# Side-chain substitutions in a minibinder against HigA

The target was a bacterial addiction module antidote protein of the HigA family, or possibly one domain of it.

Target sequence: MVKNGLPAIHPGEFLREILEERGISQAEFSRMVGVSPMRISHIVKGTRPVTAEIALLFGRAFGQSPQYWLNLQAAYDLKLAERAIGGRLKAVSELAPA

Starting design, a helical minibinder of 84 residues: SMEAIIDVFVRELKAHVDLSSEQARRIFFEFFDFLEDELKHKRRRAGSEEELLEKVADYFRELIEADPDFQEALEEKIERARRQ

Here is the predicted structure of the unmutated complex.
């Protein structure tokens, strides 16, 4: 959890910003990485996750470790899950130390 | 213009699928969140309205004819439109 109050940002926001700065459309990028333009659009809109396969392709395209994209996705997923799980989390007791 | 772009979509879709113009127009708006990025780039890059509409027509045709994910989504929207 981010202590400074930064919101969980879907990895698609980072993708959108990179493409905008480079002047590359989502359709152009989809062809570059071999992914359906609808899947790229859905990732940018935050309605579909960056999967391991997608992370590999993005890492290759941008010269980054695929782990960078997976870490962004995991942080987003945890933030959403914390909000959705509510009181169930507090109901789970920590196991005694071994 | 946006109305001209919508008219192009309606024409291209009706060339492939038996739909009313109203149904085809409704489907355009259901896809607009997806379409808007490429339409924005084509509008910025085109030197004339005529060039824009030609490029947009090519784009819609490619989606309808050759993109499996678009085709699958399109089939769902057509089925919904016909039930009304």
């Amino acid at each position: 959890m981010v202590k400074n109050g930064l919101p969980a940002i879907h990895p698609g926001e980072f993708l959108r910003e990179i493409l905008e700065e480079r002047g590359i459309s989502q359709a152009e990028f989809s062809r570059m990485v071999g992914v359906s333009p609808m899947r790229i659009s859905h990732i940018v809109k935050g309605t579909r996750p960056v999967t391991a396969e997608i992370a590999l392709l993005f890492g290759r395209a941008f010269g980054q470790s695929p782990q960078y994209w997976l870490n962004l996705q995991a942080a987003y997923d945890l933030k959403l899950a914390e909000r959705a799980i509510g009181g169930r989390l507090k109901a789970v007791s920590e196991l005694a130390p071994a | 213009s946006m109305e001209a772009i919508i008219d192009v979509f309606v024409r291209e879709l009706k060339a492939h699928v038996d739909l009313s113009s109203e149904q085809a127009r409704r489907i355009f708006f259901e896809f607009f969140d997806f379409l808007e990025d490429e339409l924005k780039h084509k509008r910025r890059r085109a030197g004339s309205e005529e060039e824009l509409l030609e490029k947009v027509a090519d784009y819609f045709r490619e989606l309808i004819e050759a993109d499996p994910d678009f085709q699958e989504a399109l089939e769902e929207k057509i089925e919904r439109a016909r039930r009304q």

The site lay between Gly23 and Lys45 of the target. It included a largely polar stretch around Ser25, Gln26 and Glu28, and a more hydrophobic patch at Pro37 and Met38. None of these binders was made or tested, and all structures and binding effects were predicted. Each trial was made on the running best and compared with it.

## Trial 1: Lys40 and Tyr59

Changing lysine 40 to arginine and tyrosine 59 to phenylalanine was predicted to improve binding. Position 40 had no lasting target contact before or after. Tyr59 had none either, whereas Phe59 grazed the target's Ala27. Losing the hydroxyl may have suited the ring to alanine's methyl group, but neither substitution was tried alone. Both were carried forward.

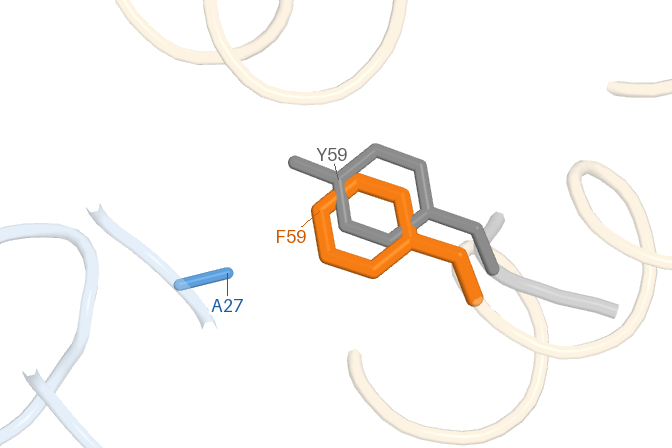
Tyrosine 59 to phenylalanine, with the old side chain in gray, the new one in orange and the target's Ala27 in blue. Here and below, any dashes link polar atoms that lie close in one sampled model; the description keeps to bonds found in a majority of the models.

## Trial 2: Glu38 and Asp69

With glutamate 38 to asparagine and aspartate 69 to alanine, the design came out far behind in the prediction. Glu38 had hydrogen-bonded to the target's Ser25 and rested against Ala27, while Asp69 had hydrogen-bonded to the target's Ser36. The variant could not be placed reliably and was dropped. Either carboxylate, or both, may have been needed to hold a serine hydroxyl.

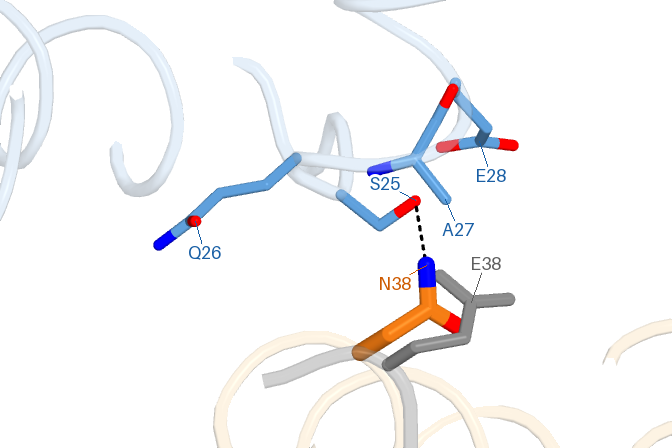
Glutamate 38 to asparagine, with target residues Ser25, Gln26, Ala27 and Glu28.

## Trial 3: Asp37

Aspartate 37 to histidine was predicted to destabilize the complex greatly. Asp37 had lain against the target's Gln26 and hydrogen-bonded to its backbone, and with histidine no dependable binding arrangement emerged. A backbone partner has little freedom to adjust, so a bulky ring probably could not stand in for the short carboxylate. Asp37 stayed.

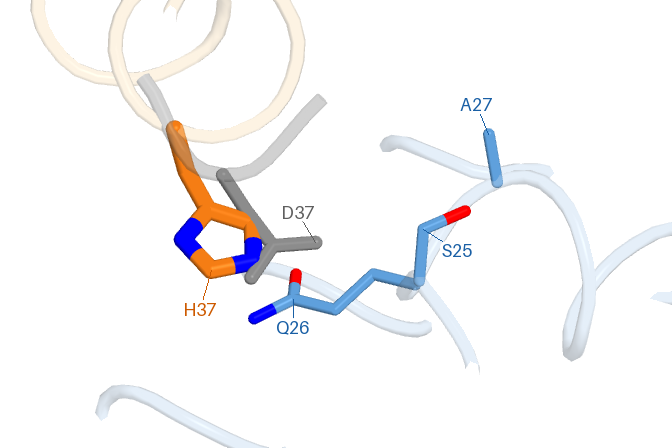
Aspartate 37 to histidine, with target residues Ser25, Gln26 and Ala27.

## Trial 4: Asp37 and Phe70

Aspartate 37 to glutamate, paired with phenylalanine 70 to isoleucine, had a strongly negative predicted effect. The original residues had met the target's Gln26 and Met38, respectively, and the variant's placement was uncertain. Glutamate kept the charge but may have been too long for the backbone bond, or isoleucine may have covered the methionine less well than a ring. Neither was kept.

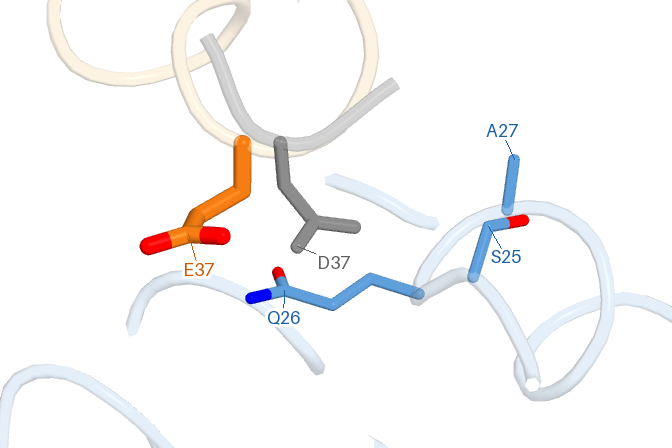
Aspartate 37 to glutamate, with target residues Ser25, Gln26 and Ala27.

## Trial 5: Arg45 and Phe59

Changing arginine 45 to lysine and returning phenylalanine 59 to tyrosine was predicted to impair binding severely. Arg45 had formed a hydrogen bond to the target's Gly23 backbone and a salt bridge with its Glu28. Lys45 only brushed that glutamate, and Tyr59 lost the light contact with the target's Ala27. Arginine's branched tip probably served two partners better than lysine's single amine could, although the reversion may also have contributed. Both were discarded.

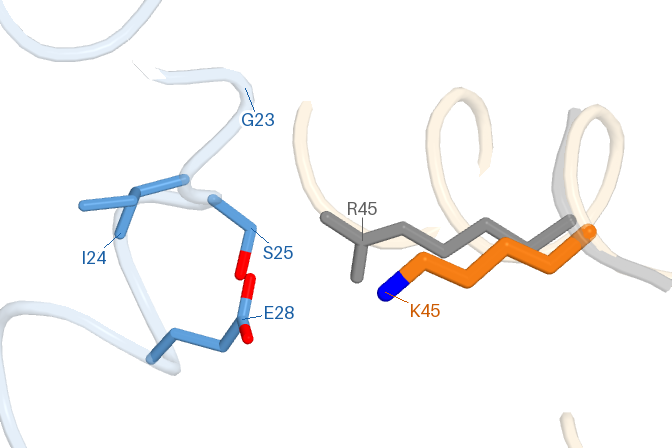
Arginine 45 to lysine, with target residues Gly23, Ile24, Ser25 and Glu28.

## Trial 6: Asp33

Aspartate 33 to glutamate came out about level in the prediction. Asp33 had just reached the target's Ser41 and Lys45, while the longer Glu33 lay against Lys45 and formed a salt bridge with it. Such a pair may gain little once the cost of shedding water and ordering two flexible side chains is paid. The running best kept Asp33.

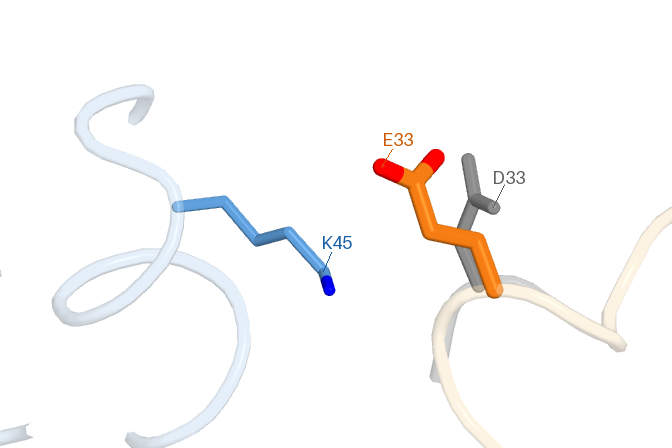
Aspartate 33 to glutamate, with the target's Lys45.

## Trial 7: Ala81

Alanine 81 to valine left predicted binding essentially unchanged. Neither residue, near the end of the binder's fourth helix, made a steady target contact, so the added bulk presumably had nothing to engage. The substitution was not kept.

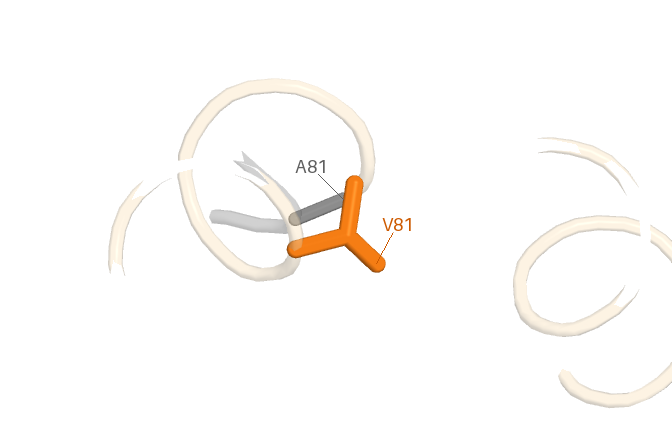
Alanine 81 to valine, with no target residue close enough to draw.

## Trial 8: Glu3 and Phe34

Together, glutamate 3 to lysine and phenylalanine 34 to aspartate were predicted to destabilize the complex severely. Glu3 had made no steady target contact, but Phe34 had nestled against the target's Pro37, Met38 and Ser41. The variant found no convincing position and was dropped. Putting a charge on this hydrophobic patch was the likelier cause, though the trial did not isolate it.

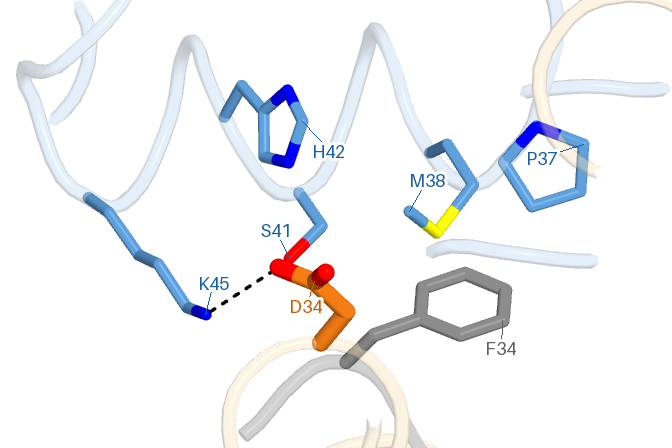
Phenylalanine 34 to aspartate, with target residues Pro37, Met38, Ser41, His42 and Lys45.

## Trial 9: Phe29 and Lys42

For phenylalanine 29 to glutamate with lysine 42 to leucine, the predicted effect was positive. Both positions sat in the binder's second helix, and neither held a target contact before or after. The contacts therefore did not explain the gain. Both substitutions entered the running best.

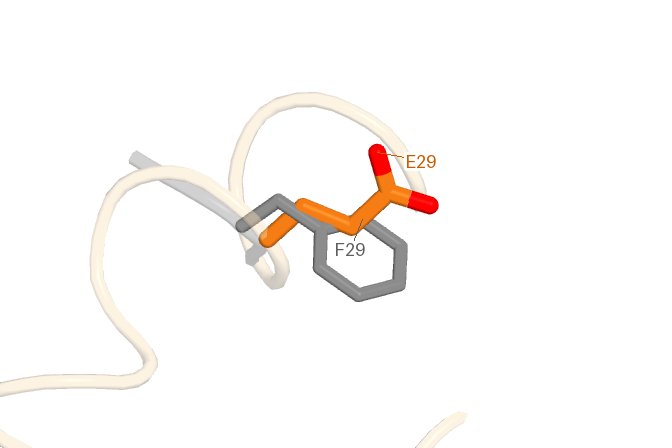
Phenylalanine 29 to glutamate, with no target residue close enough to draw.

## Trial 10: Phe31 and Asp37

Phenylalanine 31 to isoleucine and aspartate 37 to asparagine came out far behind in the prediction. Phe31 had leaned on the target's Met38, and Asp37 had bonded to its Gln26 backbone. No reliable complex was modelled for the variant. Asparagine has nearly the shape of aspartate, so the charge may have mattered, but the missing ring could equally have been responsible. The pair was rejected.

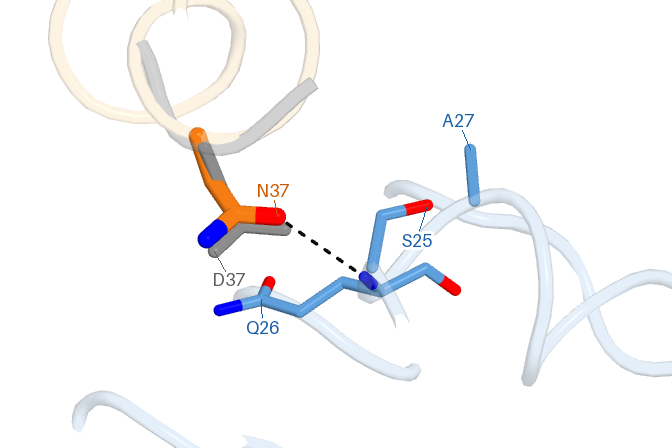
Aspartate 37 to asparagine, with target residues Ser25, Gln26 and Ala27.

## Trial 11: Leu63

Leucine 63 to valine was predicted to stabilize the complex. Leu63, in the third helix, had only skimmed the target's Pro37, whereas the smaller valine settled against it. The binder's Glu62 also gained a salt bridge with the target's Arg31, and the binder's Asp67 gained contact with the target's Pro37 and a hydrogen bond to its Met38 backbone.

In exchange, Asp69 and Ala73 lost their packing against the target's Ser36 and Met38, respectively. The shorter side chain may have let the helix and following loop sit closer to the target. Val63 was carried forward.

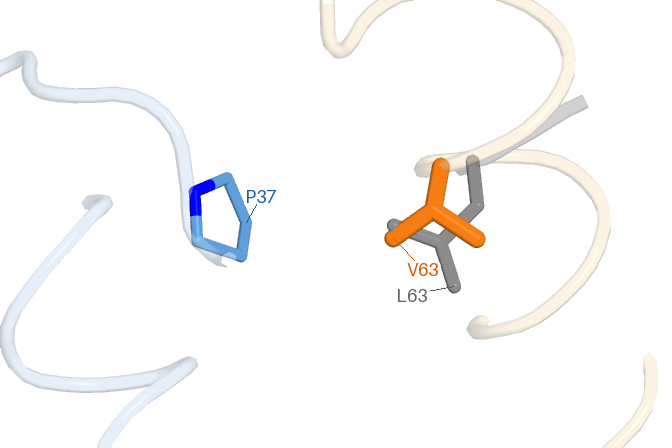
Leucine 63 to valine, with the target's Pro37.

## Trial 12: His41

Histidine 41 to glutamine was predicted to impair binding. Both residues rested on the target's Ser25, but the binder's Asp37 lost its packing and backbone bond with the target's Gln26 and paired with the target's Lys45 instead. That salt bridge was apparently a poor exchange, in keeping with the earlier trials at Asp37. His41 was retained.

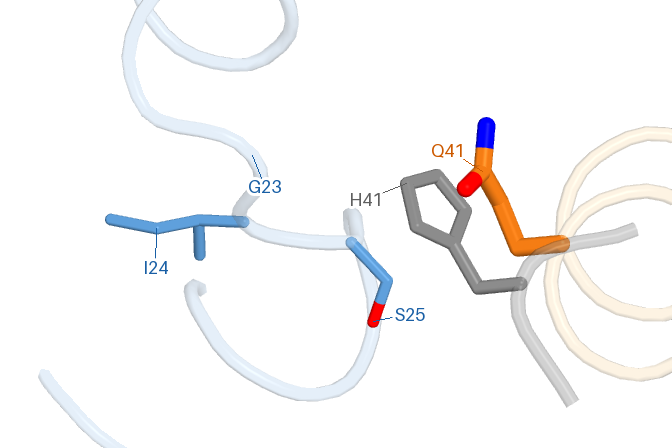
Histidine 41 to glutamine, with target residues Gly23, Ile24 and Ser25.

## Trial 13: Glu62 and Asp67

Glutamate 62 to aspartate with aspartate 67 to alanine had a large negative predicted effect. Glu62 had paired with the target's Arg31, while Asp67 had touched the target's Pro37 and hydrogen-bonded to its Ser36 and Met38 backbone. The variant's binding position was unresolved, and it was set aside. Shortening one carboxylate and removing the other plausibly undid contacts that had accompanied Val63.

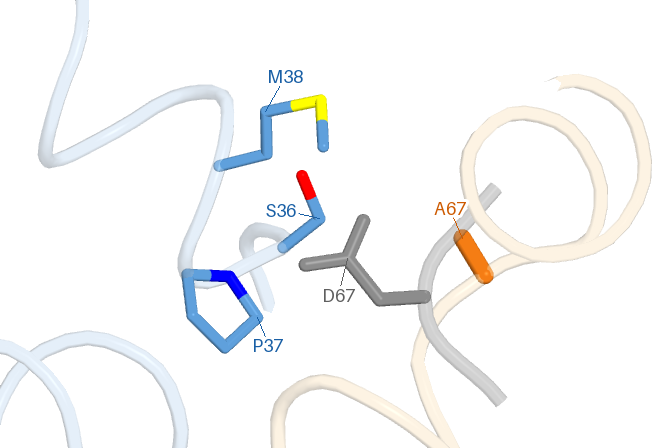
Aspartate 67 to alanine, with target residues Ser36, Pro37 and Met38.

## Trial 14: Val56 and Glu79

The predicted effect of valine 56 to alanine and glutamate 79 to alanine was roughly neutral. These positions, in the third and fourth helices, lacked steady target contacts in both designs, which may explain their tolerance. The running best stayed as it was.

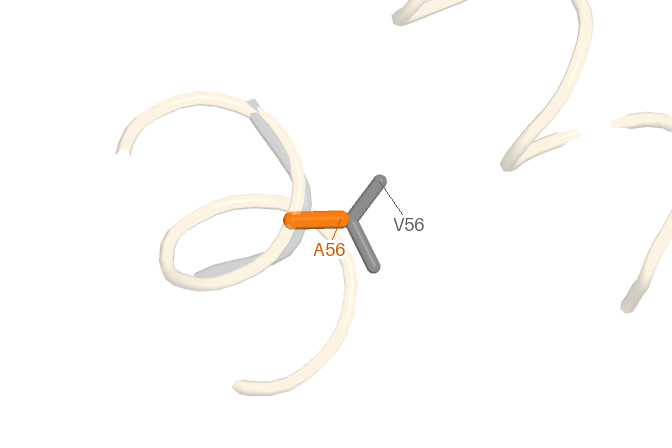
Valine 56 to alanine, with no target residue close enough to draw.

## Trial 15: Arg45 and Asp69

Arginine 45 to asparagine and aspartate 69 to phenylalanine came out behind in the prediction. Asn45 reached neither Gly23 nor Glu28 of the target. Phe69 spread over the target's Ser36, Met38, Arg39 and Arg48, but lacked aspartate's hydrogen bond to Ser36 and salt bridge with Arg39. The broader packing seemingly did not repay the lost polar bonds, and neither substitution was kept.

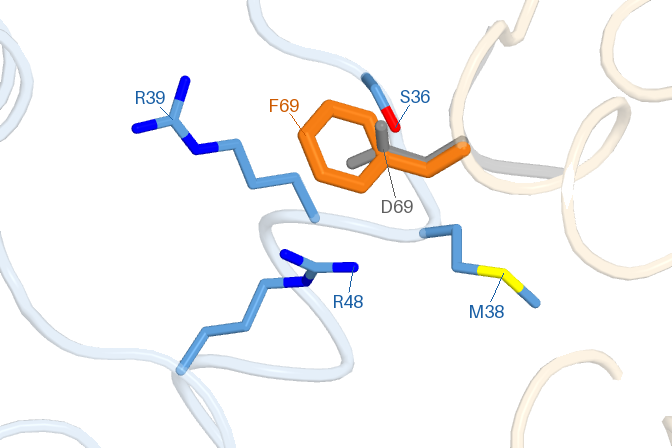
Aspartate 69 to phenylalanine, with target residues Ser36, Met38, Arg39 and Arg48.

## Trial 16: Phe59 and Asp69

Changing phenylalanine 59 to leucine and aspartate 69 to proline was predicted to impair binding greatly. Phe59 had by then sat against the target's Ala27, and Asp69 had engaged its Ser36, Met38 and Arg39. The variant had no trustworthy placement and was discarded. Proline could not supply aspartate's polar bonds and may have distorted the fourth helix, while leucine may have fallen short of the alanine.

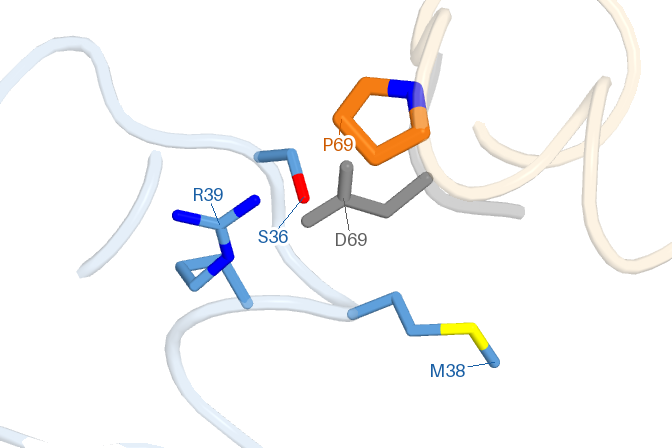
Aspartate 69 to proline, laid onto the earlier design's pose, with target residues Ser36, Met38 and Arg39.

## Trial 17: Phe34 and His41

Phenylalanine 34 to aspartate with histidine 41 to phenylalanine was predicted to destabilize the complex markedly. Asp34 still touched the target's Met38 and formed hydrogen bonds with its Ser41 and His42, but lost Pro37. Phe41 extended from the target's Ser25 onto Gly23 and Ile24.

The binder's Glu38 gained bonds to the backbone of the target's Gln26 and Ala27, while the binder's Asp37 traded its packing and backbone bond at Gln26 for a side-chain bond. The new contacts probably could not offset that shift and the loss of the Phe34 ring. Both substitutions were dropped.

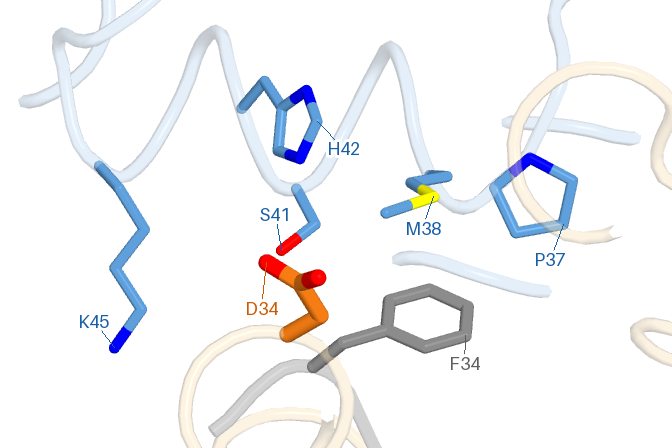
Phenylalanine 34 to aspartate, with target residues Pro37, Met38, Ser41, His42 and Lys45.

## The final design and what the target favored

The overall best was the design from trial 11, which came out far ahead of the start in the prediction and had a confidently modelled interface. It carried Glu29, Arg40, Leu42, Phe59 and Val63.

Final sequence: SMEAIIDVFVRELKAHVDLSSEQARRIFEEFFDFLEDELRHLRRRAGSEEELLEKVADFFREVIEADPDFQEALEEKIERARRQ

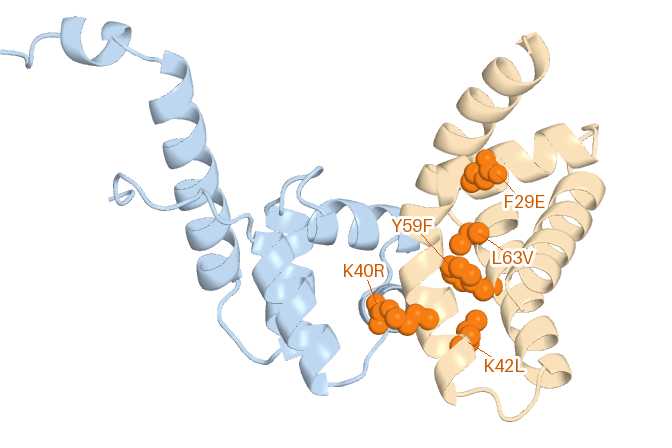
The final complex, with the target in pale blue, the binder in pale orange and side chains that differ from the start as orange spheres.

The predictions favored a hydrophobic centre, with the binder's Phe31, Phe34 and Phe70 around the target's Met38, a compact valine at 63 against its Pro37, and Phe59 beside its Ala27.

Around that centre they favored well-placed polar groups. The binder's Asp37, Glu38 and His41 met the target's Ser25 and Gln26, and Arg45 spanned its Gly23 and Glu28. Carboxylates at binder positions 62, 67 and 69 engaged the target's Arg31, Ser36, Met38 backbone and Arg39. Single substitutions supported the preferences at 37, 41 and 63, while the others were inferred from pairs.

The predictions argued against putting a charge at 34, replacing the rings with aliphatic side chains, altering Asp37 or His41, and shortening or neutralizing the charged anchors. They favored preserving the hydrogen bonds to the target's backbone over adding a salt bridge to its Lys45.